# Substitution analysis of a minibinder against a hemin receptor

The target was a hemin receptor from Rhodospirillales.

Target sequence: MQSMHWEMQMALTNEEVELLRESFREIAIENEQANVRFYEILFEKDPDLQVMFTNDIGRQGAMLMSKLGVIVSEFHNMDLLAPMLGELAIRHVAYGVKEEHYPIVGEALIQLLLETLGDKFTLEAEVVWKKVYLDLSELMIEAAYPDRR

Starting binder sequence: GAEERARRARRELPRIVARMRELAGAMRAAPIGESAEDAREWRRVFYAFIFYLSFLPAEESAPYRREVWRAATESDEPF

The predicted pose of the binder on its target:
């Protein structure tokens, strides 16, 4: 169990990292509306999440894209990234985020990529994004909800 | 060339990160609903940040990435 986040770091090839970085560039640079669209998808999937947000979704989207950009740029250094994600996840507990919210966020992210990139979002890129999100979300969930089962 | 792009990145990244920190501070201090202009500017500056990061080795750009992470995650709201 404790080695799963290291397995993700070891599993990504240079080509897979480039798929992540290129698709991120496409949604962050080429499609300004993606920031707002992410939250529209998220709230459609789970309307209860909307009550946790009091700020302009434009502001939230800018912050999300910046966090995602840093994550994508740090995959080669999980010693640095893992503590950063853990700290973020612990803060989310105070906001009311629960373990079951993490899969919903992942589904919203994948749907955003599919909608925004269309044919540019290949099956290979989709597989890589899903794998990465599952590993990151597991790391965050373990930090926020330590359970010794 | 590559050396010229790296020199430009070294010049620009400190300015870009300082601007992002200033914008993050302004957005945190603003009344609810009064952050839209700063958020739009943050997005534009962030695109420049990603552009210049690509010209430097990861170890050299790591401090800038950590500063942006801190600025982006000091929020009262999830995700």
């Amino acid at each position: 169990m404790q080695s799963m986040h290291w397995e993700m770091q070891m599993a990504l090839t240079n080509e897979e990292v480039e798929l992540l970085r290129e698709s991120f560039r496409e949604i962050a640079i080429e499609n300004e509306q993606a920031n707002v669209r992410f939250y529209e998808i998220l709230f459609e999937k789970d309307p209860d999440l909307q009550v946790m947000f009091t700020n302009d979704i434009g502001r939230q989207g800018a912050m999300l894209m910046s966090k995602l950009g840093v994550i994508v740029s740090e995959f080669h250094n999980m010693d640095l990234l893992a503590p950063m994600l853990g700290e973020l996840a612990i803060r989310h507990v105070a906001y009311g985020v629960k373990e079951e919210h993490y899969p919903i966020v992942g589904e919203a992210l994948i749907q955003l990529l599919l909608e925004t990139l269309g044919d540019k979002f290949t099956l290979e890129a989709e597989v890589v994004w899903k794998k990465v999100y599952l590993d990151l979300s597991e790391l965050m969930i373990e930090a926020a909800y330590p359970d010794r089962r | 060339g590559a050396e010229e792009r790296a020199r430009r990145a070294r010049r620009e990244l400190p300015r870009i990160v300082a601007r992002m920190r200033e914008l993050a501070g302004a957005m945190r201090a603003a009344p609810i609903g009064e952050s839209a202009e700063d958020a739009r500017e943050w997005r534009r500056v962030f695109y420049a940040f990603i552009f210049y990061l690509s010209f430097l080795p990861a170890e050299e750009s790591a401090p800038y990435r950590r500063e942006v992470w801190r600025a982006a995650t000091e929020s009262d709201e999830p995700f």

All structures and all shifts in binding described here were computed, and none was checked by experiment.

## 1. A39→I

The first step, A39→I in helix 2 of the binder, gave a better predicted binder. Alanine had contacted only target R59, whereas isoleucine reached G58 as well, although binder W42 lost its contact with target A62. The larger side chain probably filled space left open beside the glycine. This variant became the parent, the design on which further substitutions were made.

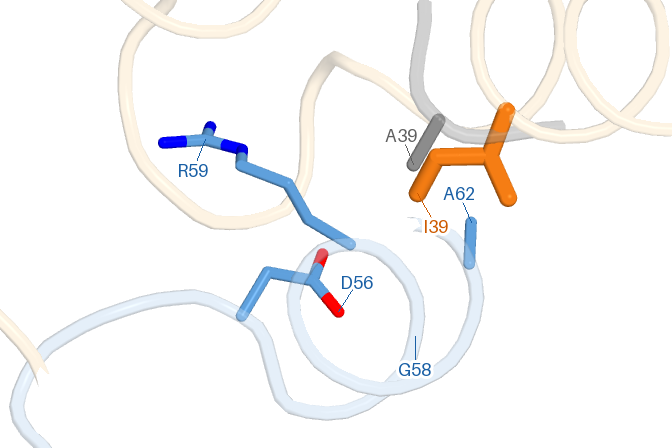
A39→I near target G58 and R59, with the old side chain in gray, the new one in orange and target residues in blue. Each close-up shows one of several predicted models, with close polar atoms joined by dashes; the text goes by what most predictions agree on, which may be fewer bonds.

## 2. G33→H

Predicted binding was essentially unchanged by the loop substitution G33→H. The glycine backbone had formed a hydrogen bond with target D56, while histidine made no persistent contact with the target. That bond therefore appeared to contribute little. The parent was kept.

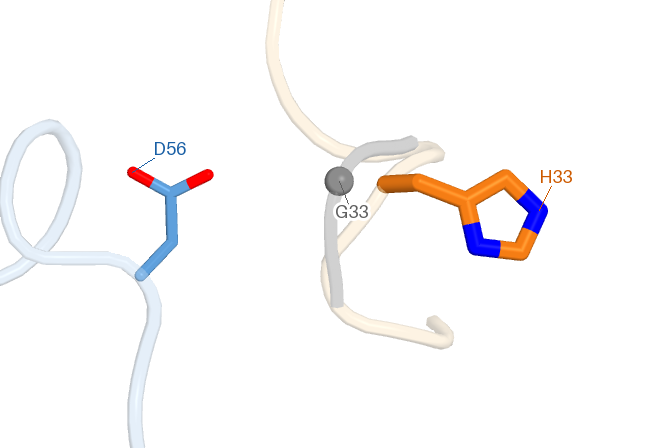
G33→H beside target D56.

## 3. F46→Y

With F46→Y in helix 2, predicted affinity fell. Phenylalanine had rested against target F24, M65 and S66, and tyrosine retained only S66. A new contact between binder R28 and target R59 did not make up the difference. The added hydroxyl was probably a poor match for the nonpolar surface of F24 and M65, and the substitution was dropped.

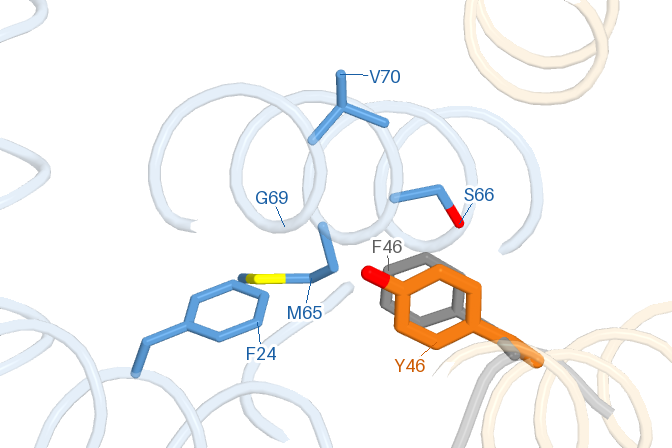
F46→Y among target F24, M65, S66, G69 and V70.

## 4. S75→T

S75→T, in the binder's C-terminal loop, was level with the parent by the score. Both residues only grazed target N55, so the extra methyl group apparently had little to engage. Elsewhere, the backbone hydrogen bond from binder G33 to target D56 disappeared, again without evident cost. Serine was retained.

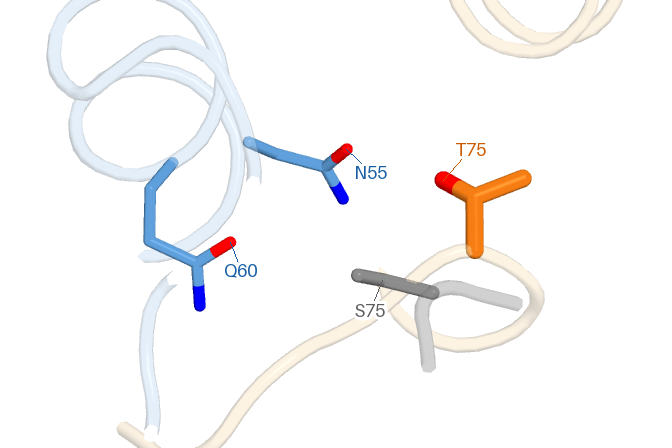
S75→T near target N55 and Q60.

## 5. P78→V

In the same loop, P78→V left predicted affinity about where it was. Valine preserved the contact with target Y95 and the backbone hydrogen bond to Q60, but gave up M52 and F53. Binder W69 and T73 also lost target L85 and L88, respectively. Two new polar interactions may have offset these losses: a salt bridge from binder E77 to target R59, and a backbone hydrogen bond from binder F79 to target Q60. The variant was not carried forward.

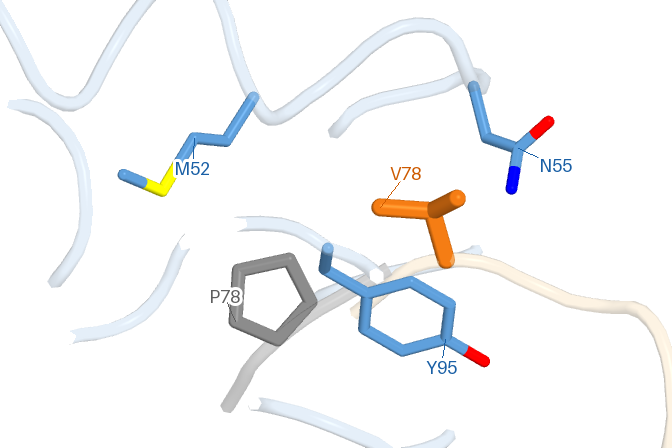
P78→V near target M52, N55 and Y95, with the old binder superimposed on the new pose.

## 6. I50→V and P78→I

Combining I50→V in helix 2 with P78→I produced a poorer predicted binder. Shortening residue 50 removed its marginal contact with target G69. Isoleucine at 78 kept all of proline's partners and added target V97, but binder W69 and T73 again lost target L85 and L88. Those losses had been tolerated in step 5, so they did not clearly explain the decline. Neither substitution could be blamed individually, and both were discarded.

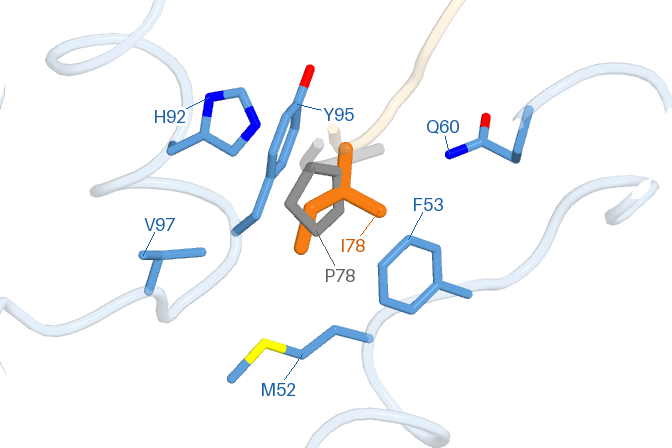
P78→I among target M52, F53, Q60, H92, Y95 and V97.

## 7. A71→L

Predicted binding was stronger after A71→L in helix 3. Leucine, like alanine, made only glancing contact with target M63, so the contacts did not account for the gain. Better packing within the binder was one possible explanation. The variant became the new parent.

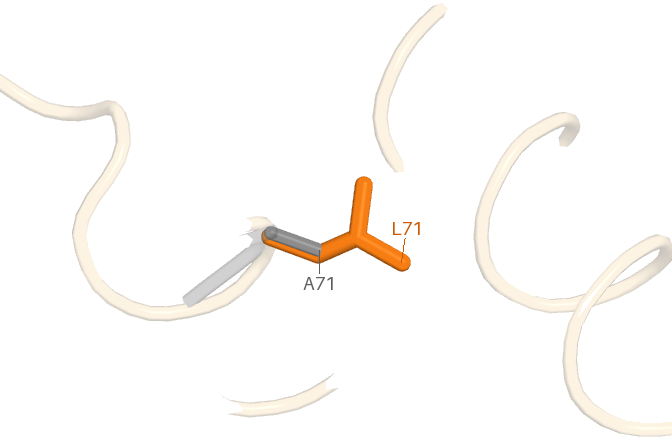
A71→L, with no target residue near enough to be drawn.

## 8. E77→D

The loop substitution E77→D made no appreciable difference to predicted binding. Like glutamate, aspartate lay against target F53, T54 and N55 and formed hydrogen bonds with both the backbone and the side chains of T54 and N55. The site seemed to accept a carboxylate on either length of side chain. The parent kept E77.

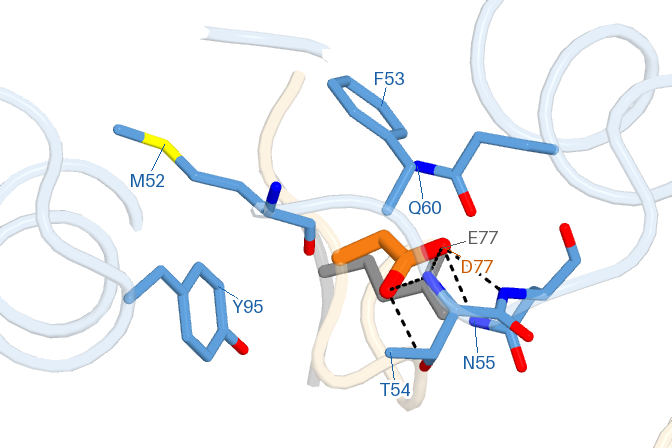
E77→D beside target F53, T54 and N55.

## 9. W42→V

W42→V in helix 2 was far inferior by the score. Tryptophan had leaned on target M63 and formed a hydrogen bond with S66, whereas valine merely brushed target A62. New contacts from binder V68, A72 and S75 to target V70, S66 and N55, respectively, did not compensate. The penalty probably reflected the loss of the indole, which offers both a broad nonpolar face and a hydrogen-bond donor. The variant was rejected.

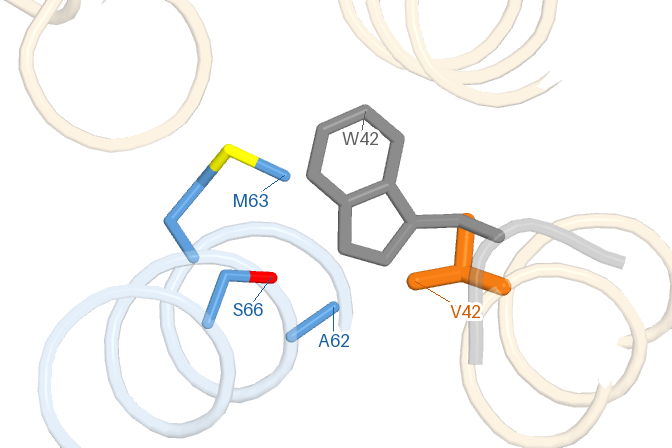
W42→V facing target A62, M63 and S66.

## 10. I50→L and S61→R

When I50→L in helix 2 was paired with S61→R in helix 3, predicted affinity rose. Leucine sat against target G69, as isoleucine had in the parent. Serine had made no lasting target contact, while arginine came just within reach of target E74, where its positive charge may have helped. Binder R65 also gained target V70 and M84, and binder F46 lost target F24. The benefit could not be assigned to either substitution alone, and both passed into the new parent.

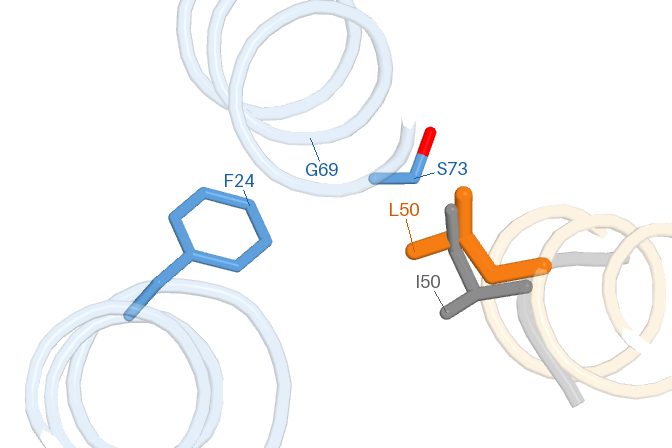
I50→L near target F24, G69 and S73.

## 11. R66→L and A72→G

Two helix 3 substitutions, R66→L and A72→G, together made predicted binding much weaker. Leucine engaged target M84 more fully than arginine had. Glycine exchanged alanine's light contacts with target M63, S66 and K67 for a backbone hydrogen bond to K67. Elsewhere, binder M27 gained a backbone hydrogen bond to target R59, binder R40 formed a salt bridge with target E32, and binder R43 lost its hydrogen bond to the backbone of target I29.

These changes did not explain so large a decline. Glycine may have destabilized the helix, but its effect was not separated from that of R66→L. Neither was kept.

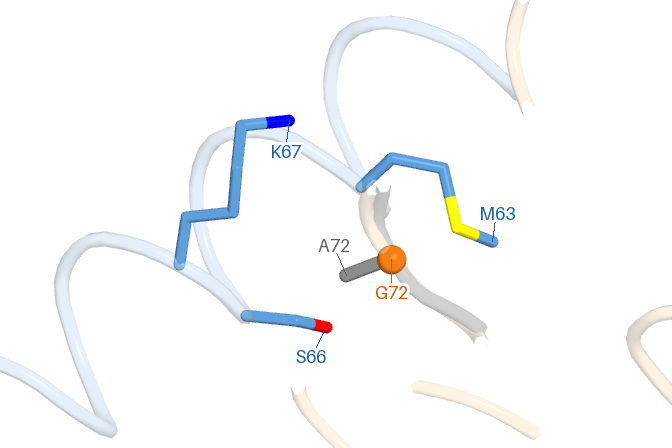
A72→G opposite target M63, S66 and K67.

## 12. R65→V

R65→V in helix 3 was superior to the parent by the score. Arginine had stretched across target V70, E74, L80, L81 and M84 and formed a salt bridge with E74. Valine contacted only E74, L80 and M84, with no salt bridge, but binder A62 and R66 both gained contact with target L80. A compact nonpolar side chain may have let the helix settle against this largely hydrophobic patch. The variant was adopted as the parent.

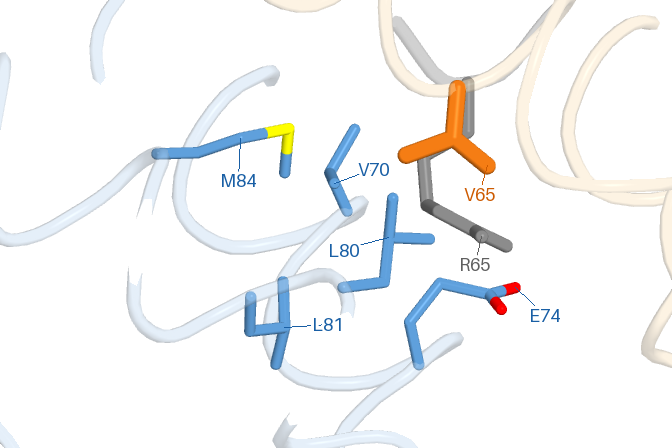
R65→V among target V70, E74, L80, L81 and M84.

## 13. W42→K

Predicted affinity fell sharply with W42→K. Lysine replaced neither the contact with target M63 nor the hydrogen bond to S66, and found no stable partner of its own. Binder M27 also lost target M63, and binder I32 lost target N55 and D56, although binder A72 gained target S66. Together with step 9, this suggested that neither a small nonpolar group nor a flexible charged donor could stand in for the indole. Tryptophan was retained.

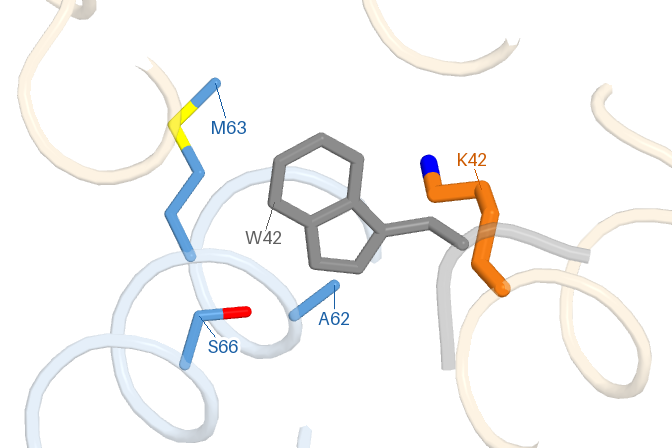
W42→K facing target A62, M63 and S66.

## 14. A62→S

A62→S in helix 3 yielded a comparable predicted binder. Serine maintained alanine's contact with target L80, while binder V65 lost target M84. The position appeared to accommodate a small side chain with or without a hydroxyl. The parent stayed as it was.

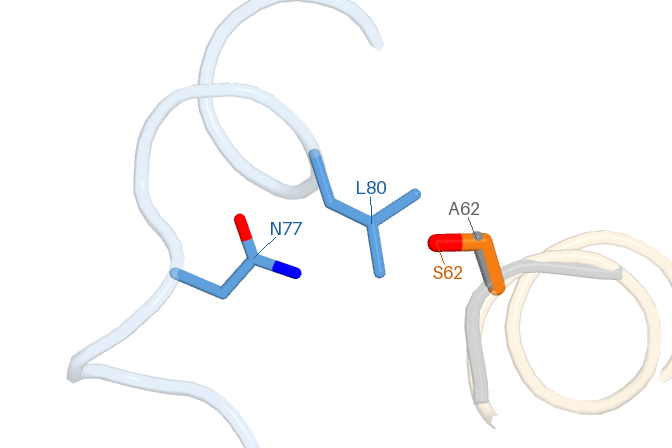
A62→S near target N77 and L80.

## 15. E77→D

E77→D was repeated on the updated parent, and predicted binding was again about the same. Aspartate reproduced the interactions with target F53, T54 and N55 and added a backbone hydrogen bond to target Q60, while binder S75 gained a hydrogen bond to target N55. The extra bonds brought no evident benefit, perhaps because they only replaced bonds to water. The substitution was not adopted.

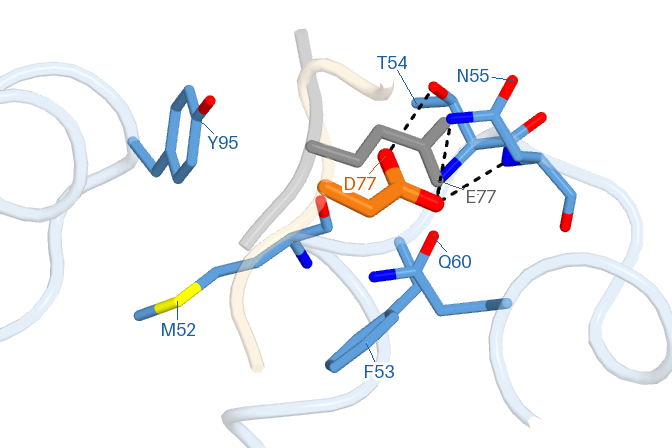
E77→D with target F53, T54, N55 and Q60.

## 16. R43→A and E74→Q

R43→A in helix 2 and E74→Q in the binder's C-terminal loop jointly left predicted binding effectively unchanged. Alanine gave up arginine's contact with target E32, and glutamine, like glutamate, only skimmed target R91. Neither charge seemed essential, although opposing effects could not be excluded. The parent was retained.

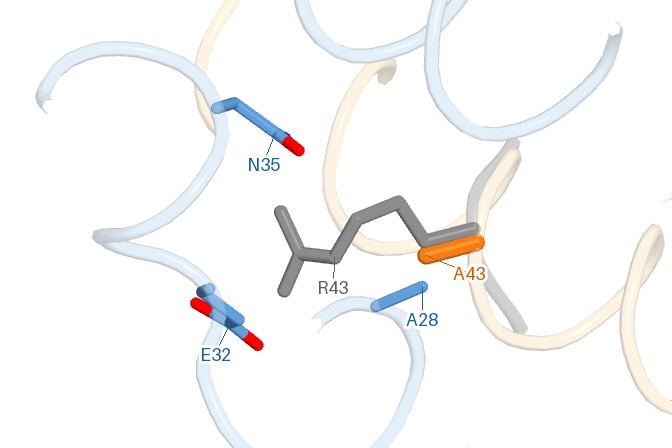
R43→A near target A28, E32 and N35.

## Final design and interface requirements

The best design was the variant from step 12, which carried A39→I, I50→L, S61→R, R65→V and A71→L. It was a far better predicted binder than the starting design, and its interface was modelled with confidence.

Final binder sequence: GAEERARRARRELPRIVARMRELAGAMRAAPIGESAEDIREWRRVFYAFLFYLSFLPAEERAPYVREVWRLATESDEPF

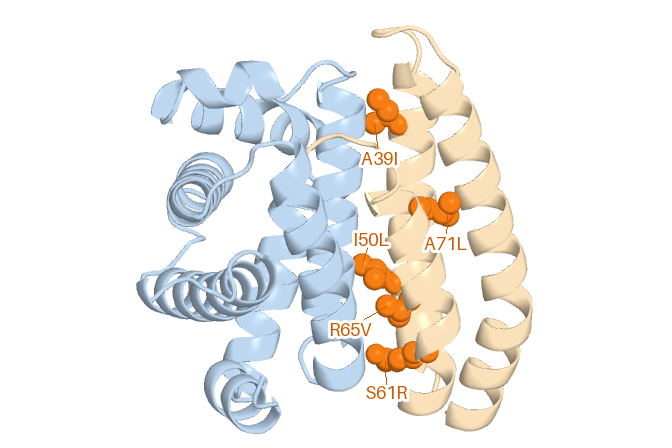
The final complex, with the target in pale blue, the binder in pale orange and side chains that differ from the start as orange spheres.

On binder helix 2, the predictions favored tryptophan at 42 against target M63 and S66, phenylalanine over tyrosine at 46, and isoleucine over alanine at 39 beside target G58 and R59. On helix 3, they favored compact, nonpolar valine at 65 against target L80 and M84, and leucine at 71 for reasons the contacts did not reveal. Binder L50 and R61 were supported only as a pair, with R61 forming a salt bridge to target E74 in the final model.

The binder's tail engaged target T54 and N55 about equally well with either acidic residue at 77, and accepted proline or valine at 78. Binder W69 lay against target V70, I71, M84, L85 and L88, and binder F79 against target H92, V97 and V105. Large aromatic side chains appeared to suit both sites, although neither position was varied.

The predictions argued most strongly against replacing W42 with valine or lysine and against combining R66→L with A72→G, and they also disfavored F46→Y and the pairing of I50→V with P78→I. Overall, they favored preserved aromatic anchors and well-fitted nonpolar side chains over additional hydrogen bonds in the loops.